The target is a DUF4783 domain-containing protein from a Saprospiraceae bacterium.

Target sequence: MMSNAFYTLKLTFVSLFLLFVTSSNAQTESGFFNALKNNDASGLQMYLQDQVDLCIIDNQQILLKKVALDKISDFLSTNKITNIEVMHKGASKDKSSQYKVAKITTSNGPFRFFVYSTSQEMGPKSVKEIRIDKF

Starting binder sequence: MTEEEAEEILENLEEVIDELVETGEASYEEAKELVRLLYKKLKENGIEISRSDIKYSVLILFRHGKGKKPEERLDDWEFSV

Here is the predicted structure of the unmutated complex.
């Protein structure tokens, strides 16, 4: 005969597991754009691959992560973001890639912000390409 | 979408399409057909269809769909707002 203590332990373990899983997913997806929205270039660092294809206006370069962050920081220092609106998203059906296109409103007018990651979600070390163009 | 509408969108993406054709990633006709199909698919999903919104979708579809027909490239992806 199975004891009540054994049955109740199983129930609490399953409940705890489900809560943990849902929390993790929500935090990962919001982190990149939360950092960007707060003009926090250093907060983007965890999301970048070791090399990033960065294009700001007419200057396209493949850069080491730290150099790319410096250039993004320079952009944000003169173009303070006040709003971000994601305009559309693409996700590969094989779950290997995704991108987002956003309108960022700044102190110097609107820009289009493109981010591409080689993963299903924008997780750690997933972002390979960032482009910023005038809107 | 008419031929004239597709040509207008393609002209707005000329730099991107020229780059893809120059690198051998696409023919002009493949690019034109992909733009038509993508425009239709984005519009069907309620996505705003500005030339700049399509630009990076076109680049991604060509990079990830190398050797595939335009319809097959689109079938590999899901789009949303």
């Amino acid at each position: 005969m199975m004891s009540n203590a054994f049955y109740t332990l199983k129930l609490t373990f399953v409940s705890l597991f489900l809560l943990f899983v849902t929390s993790s997913n929500a935090q990962t997806e919001s982190g990149f754009f939360n950092a960007l929205k707060n003009n926090d270039a250093s907060g983007l660092q965890m999301y970048l691959q070791d090399q990033v294809d960065l294009c700001i206006i007419d200057n396209q370069q493949i850069l080491l992560k730290k150099v790319a962050l410096d250039k993004i920081s320079d952009f944000l220092s003169t173009n303070k973001i006040t709003n971000i609106e994601v305009m559309h998203k693409g996700a590969s059906k094989d779950k290997s890639s995704q991108y987002k296109v956003a309108k960022i409103t700044t102190s110097n007018g609107p820009f289009r912000f493109f981010v591409y990651s080689t993963s299903q979600e924008m997780g750690p070390k997933s972002v390979k390409e960032i482009r910023i163009d005038k809107f | 979408m008419t031929e004239e509408e597709a040509e207008e969108i393609l002209e707005n993406l000329e730099e991107v399409i020229d780059e893809l054709v120059e690198t051998g990633e696409a023919s002009y006709e493949e690019a034109k057909e992909l733009v038509r199909l993508l425009y239709k698919k984005l519009k069907e999903n309620g996505i705003e269809i500005s030339r700049s919104d399509i630009k990076y979708s076109v680049l991604i579809l060509f990079r990830h769909g190398k050797g595939k027909k335009p319809e097959e490239r689109l079938d590999d992806w899901e789009f949303s707002v």

All structures and binding effects here were computed rather than measured, and could be wrong.

The first mutant carried I60V, in the binder's third helix, where Ile60 lay against the target's Tyr99, Phe114 and Tyr116. The mutation was expected to strengthen the complex. Valine reached the same rings, and the binder's Asp53 settled against target His88. The smaller side chain may have let the helix sit more snugly. This became the parent sequence.

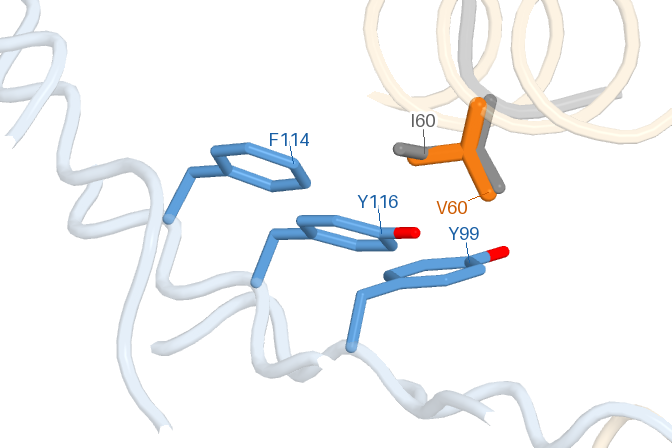
I60V beside target Tyr99, Phe114 and Tyr116, with the old side chain in gray, the new one in orange and target residues in blue. Here and below, any dashes link polar atoms that lie close in one sampled model; the text follows the consensus of the predictions, so the two can differ.

D75L altered the fourth helix, where Asp75 made a backbone hydrogen bond to target Lys93. The predicted consequence was roughly preserved binding. Leucine kept that bond, which needs no particular side chain, though the binder's Ser52 let go of target Arg112. The parent sequence stayed.

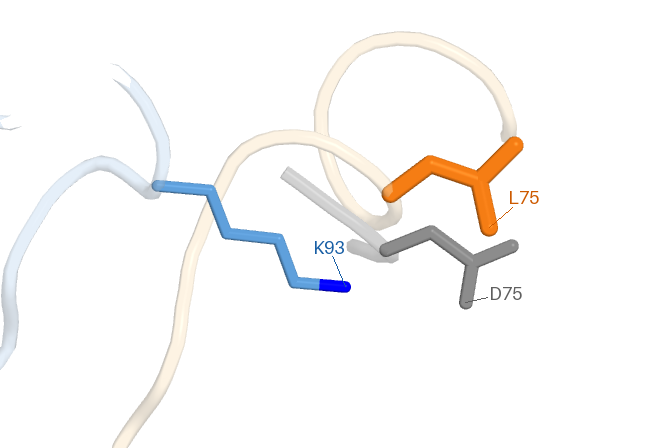
D75L with target Lys93.

Next came Y56V+S57Y+F79S. Binder Tyr56 had rested on target Val101, Arg112, Phe114 and Arg131 and hydrogen-bonded to Asp133. Binder Ser57 had bonded to target His88 and Tyr99, and Phe79, on the binder's strand, had leaned on that same tyrosine. The modelled hold on the target was far looser, with no reliable bound structure. Crowding at 57 or lost aromatic packing could be responsible, and the mutant was dropped.

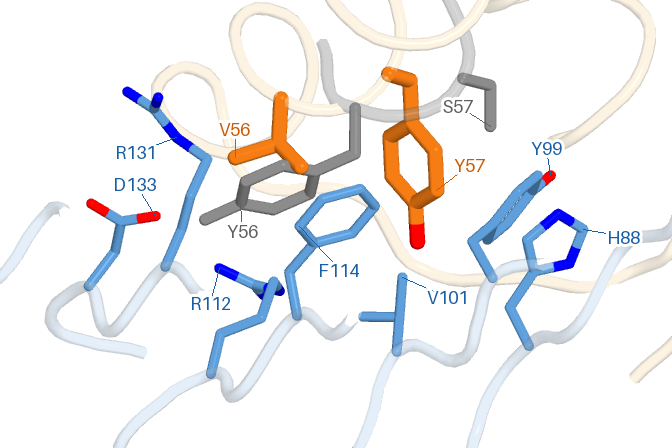
Y56V and S57Y amid target His88, Tyr99, Arg112 and Phe114.

K41R replaced a second-helix lysine that had no lasting contact with the target. It was expected to leave the complex about as stable as before. Arginine kept the charge and likewise made no steady contact, and the parent sequence was retained.

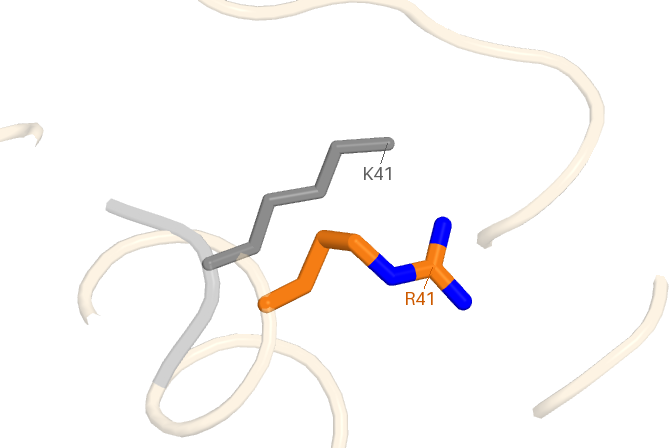
K41R, with no target residue near enough to show.

In S50Q+S57A+V60R, the original loop residue Ser50 had only grazed target Arg112, Ser57 had bonded to His88 and Tyr99, and Val60 had sat on the target's aromatic patch. Weakened binding was the predicted result. Gln50 hydrogen-bonded to target Arg112 and Arg60 formed a salt bridge with Glu129, but Arg60 left Tyr99 and Phe114, while Ala57 traded hydrogen bonds for packing on Tyr99. The new polar links perhaps failed to repay what was lost, and none of the mutations was kept.

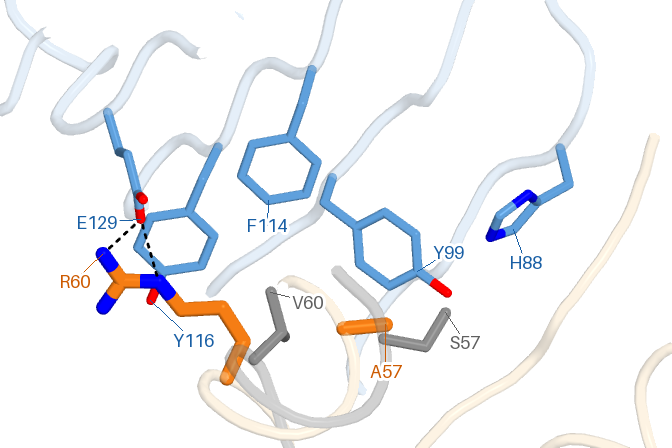
V60R and S57A near target Tyr99, Phe114, Tyr116 and Glu129.

Y56N+S57I+H64E changed three positions along the third helix. Tyr56 had spread across the target from Val101 to Asp133, Ser57 had bonded to His88 and Tyr99, and His64 had both touched and hydrogen-bonded to Tyr116. The computed grip became far tighter. Asn56 contacted just target Phe114 and Arg131, Ile57 lay against Tyr99, and Glu64 preserved the Tyr116 contacts. The binder's Asp53 also gained a hydrogen bond to target His88 and packed against Val101 and Arg112. Plausibly, trimming 56 made room for Asp53 while isoleucine gave Tyr99 a nonpolar partner, though no mutation could be credited alone. All three entered the parent sequence.

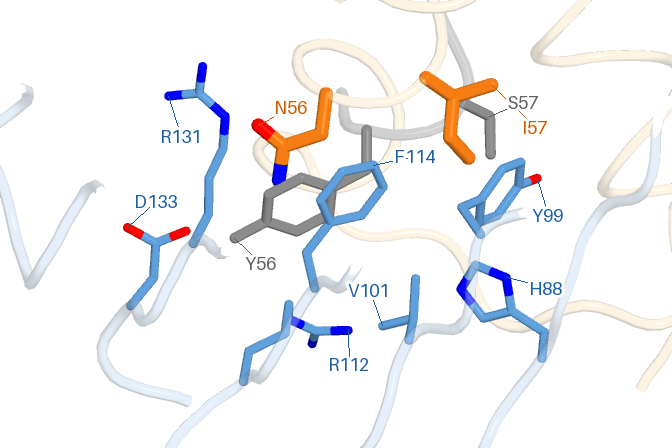
Y56N and S57I among target His88, Tyr99, Val101, Arg112 and Phe114.

E64D+E78H+F79W involved Glu64, the partner of target Tyr116, and two strand residues: Glu78, which paired its backbone with target Ala91 and touched Lys93, and Phe79, which touched Tyr99. The mutant was expected to weaken the complex. Asp64 lost Tyr116, probably because it was too short. His78 kept the backbone bond but lost Lys93, and Trp79 added a contact with target Gly90, apparently too little to compensate. The parent sequence stood.

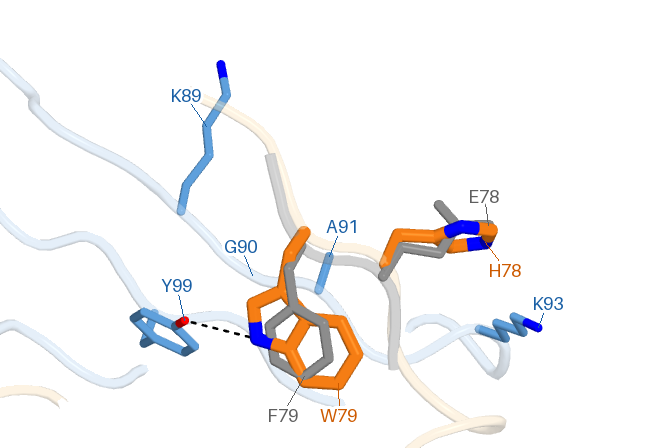
E78H and F79W alongside target Gly90, Ala91, Lys93 and Tyr99.

I57E+R63I+F79P replaced Ile57 and Phe79, both resting on target Tyr99, and Arg63, which formed a salt bridge with target Glu129. The prediction was greatly weakened binding, and no dependable complex emerged. Burying a charge at 57 would be costly, and proline lacks the backbone NH used in strand pairing, but either explanation is conjecture. The mutant was discarded.

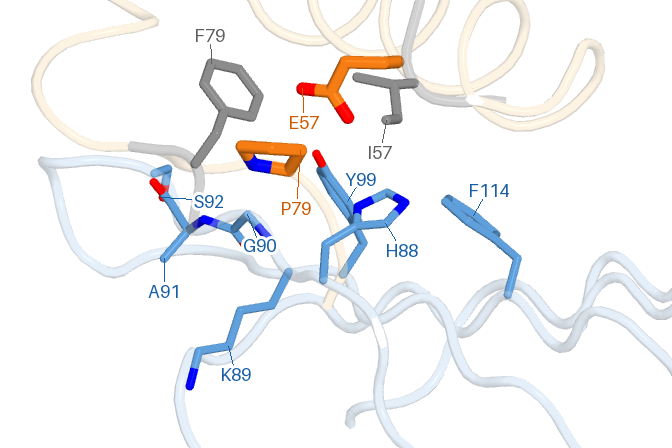
I57E and F79P, laid onto the earlier design's pose, near target His88, Gly90 and Tyr99.

Before E48G+D53S+R63F, the binder's loop residue Glu48 brushed target His88, Asp53 engaged His88, Val101 and Arg112, and Arg63 paired with Glu129. The predicted hold was looser after the change. Gly48 and Phe63 found no stable partners, and Ser53 only skimmed its neighbors. Losing the salt bridges at 53 and 63 was the likely cost, even though binder Ser52 regained a hydrogen bond to target Arg112. These mutations were left behind.

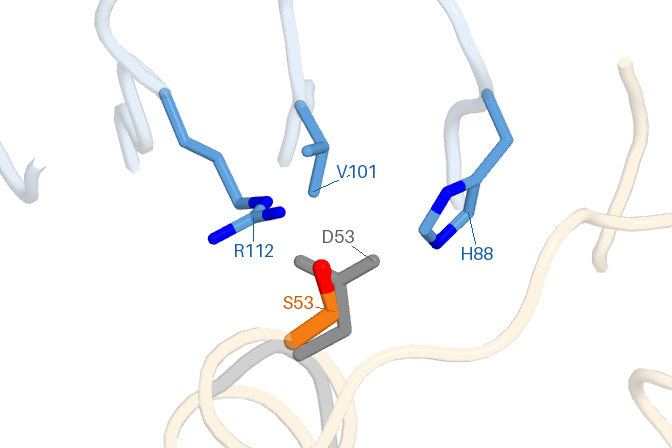
D53S facing target His88, Val101 and Arg112.

W77V swapped a strand tryptophan that lay across target Gly90, Ala91, Ser92, Ser97, Gln98 and Tyr99. It was expected to weaken the complex severely. Valine reached only Gly90. Glycine and other small residues leave a shallow surface that a broad, flat ring can cover, and valine presumably left it bare. Trp77 stayed in the parent sequence.

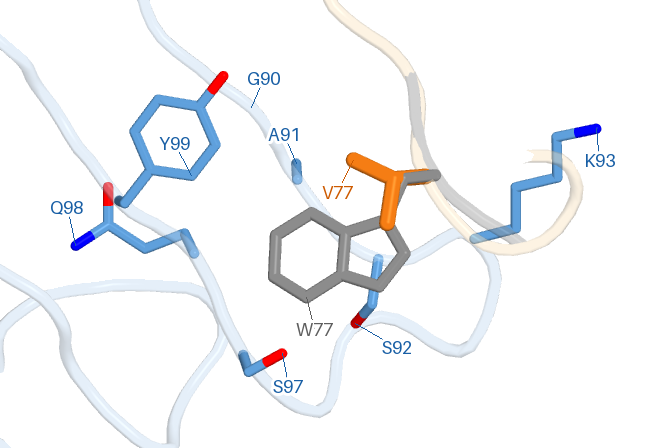
W77V over target Gly90, Ala91, Ser92 and Tyr99.

S52W+D53Q+I57W returned to the third helix, where Ser52 lightly touched target Arg112 and Asp133, Asp53 bridged His88 and Arg112, and Ile57 met Tyr99. The computed consequence was far weaker binding, without a trustworthy docked arrangement. The tryptophans may have been too bulky, and glutamine could not supply the charge that paired with target Arg112. The mutant was set aside.

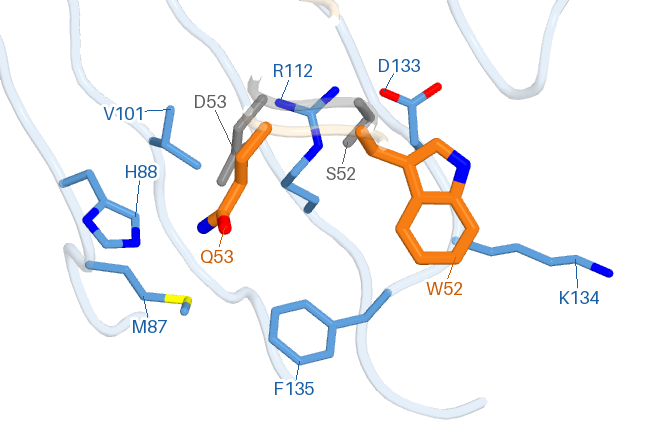
D53Q and S52W near target His88, Val101, Arg112 and Asp133.

E19A+N56Y+I57T combined a first-helix position that had no steady target contact with Asn56, which touched target Phe114 and Arg131, and Ile57, which touched Tyr99. The modelled hold became far looser. Ala19 remained uninvolved, Tyr56 recovered target Arg112 and Asp133, and Thr57 hydrogen-bonded to His88 and Tyr99. However, binder Asp53 lost target His88 and Val101. Since Glu64 was still present, this near reversal suggested that the earlier gain depended on 56 and 57, perhaps through how they let Asp53 sit. The parent sequence was kept.

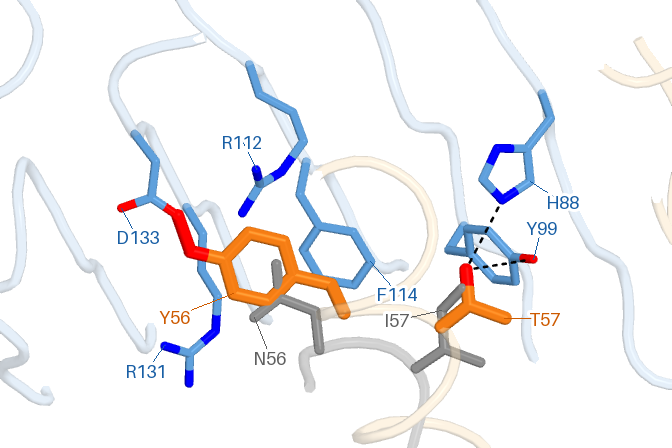
N56Y and I57T with target His88, Tyr99, Arg112 and Asp133.

D75N revisited the aspartate with a backbone bond to target Lys93. The complex was expected to be essentially unaffected. Asparagine kept the bond, as leucine had, suggesting that the charge mattered little. It was not adopted.

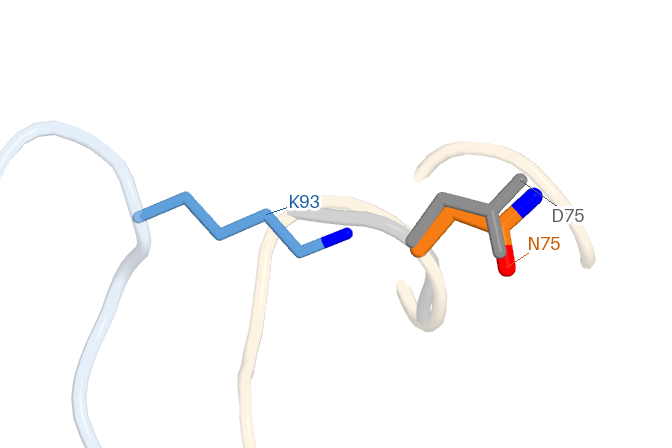
D75N next to target Lys93.

F62Y added a hydroxyl to a third-helix phenylalanine with no persistent target contact. Binding was predicted to be about the same. Tyrosine found no partner either, and binder Asn56 slipped off target Arg131 at no evident cost. The parent sequence carried on.

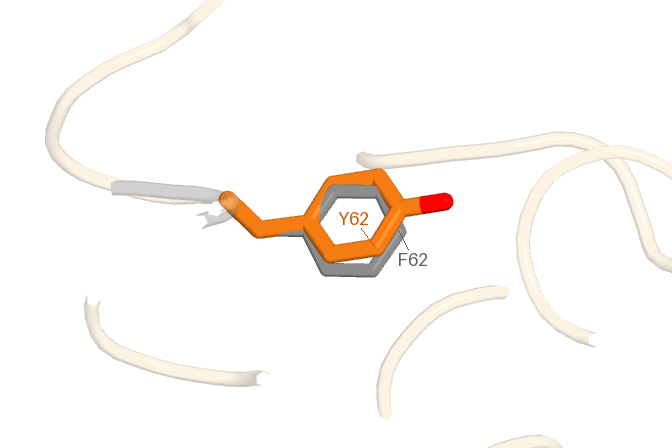
F62Y, with no target residue within drawing distance.

D76E lengthened a fourth-helix aspartate whose backbone bonded to that of target Lys93. The computed hold was neither appreciably tighter nor looser. Glutamate maintained the bond, which likely explains the indifference, and the mutation was not carried forward.

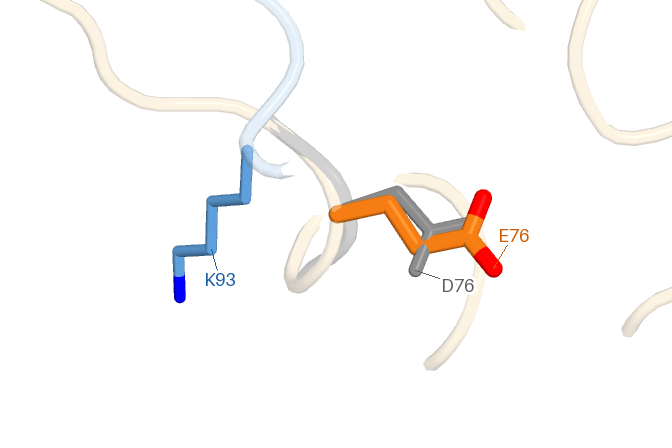
D76E beside target Lys93.

A6L+V58S+D76A changed Ala6 in the first helix and Val58 in the third, neither in regular contact with the target, along with Asp76, the backbone partner of target Lys93. The mutant was expected to strengthen the complex. Leu6 and Ser58 made no steady target contacts and Ala76 kept the backbone bond, so the contacts did not explain the gain. This became the parent sequence.

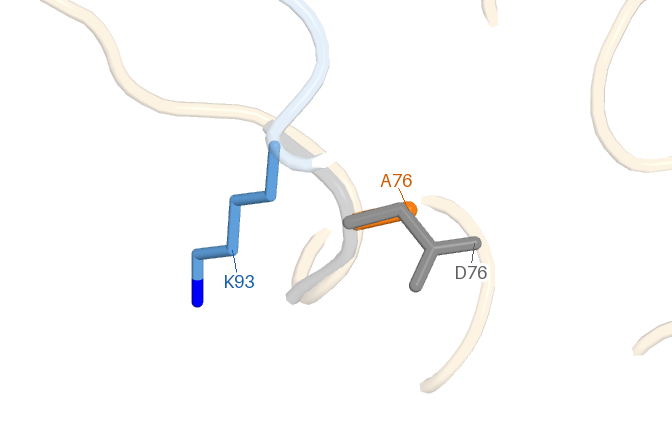
D76A adjacent to target Lys93.

That design was the best overall, carrying A6L+Y56N+S57I+V58S+I60V+H64E+D76A. It had a confidently modelled interface and was predicted to bind far better than the starting binder.

Final binder sequence: MTEEELEEILENLEEVIDELVETGEASYEEAKELVRLLYKKLKENGIEISRSDIKNISLVLFREGKGKKPEERLDAWEFSV

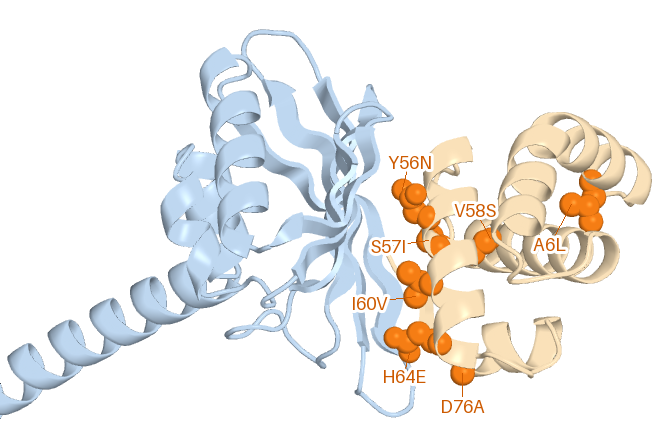
The whole final complex, with the target in pale blue, the binder in pale orange and side chains that differ from the start as orange spheres.

The predictions favored a binder that laid a helix across this target's sheet and paired a strand with its edge. On the strand, the clearest need was a broad aromatic ring at 77, covering target Gly90 to Ser92 and Ser97 to Tyr99, with Phe79 also against Tyr99. Backbone bonds ran from binder positions 75 and 76 to target Lys93, from 78 to Ala91 and from 80 to Lys89, and both 75 and 76 tolerated different side chains.

On the helix, the predictions favored aspartate at 53 between target His88 and Arg112, a compact asparagine at 56 together with isoleucine at 57, and valine at 60 against target Phe114 and Tyr116. The better designs also kept Arg63 opposite target Glu129 and a residue at 64 long enough to reach Tyr116, although these were only changed alongside other mutations. The models argued against shrinking Trp77 and, less directly, against removing the charge at 53, placing bulky or charged residues at 57 or 60, or putting proline in the strand. Added hydrogen bonds and salt bridges did not guarantee better predicted binding when packing was lost nearby.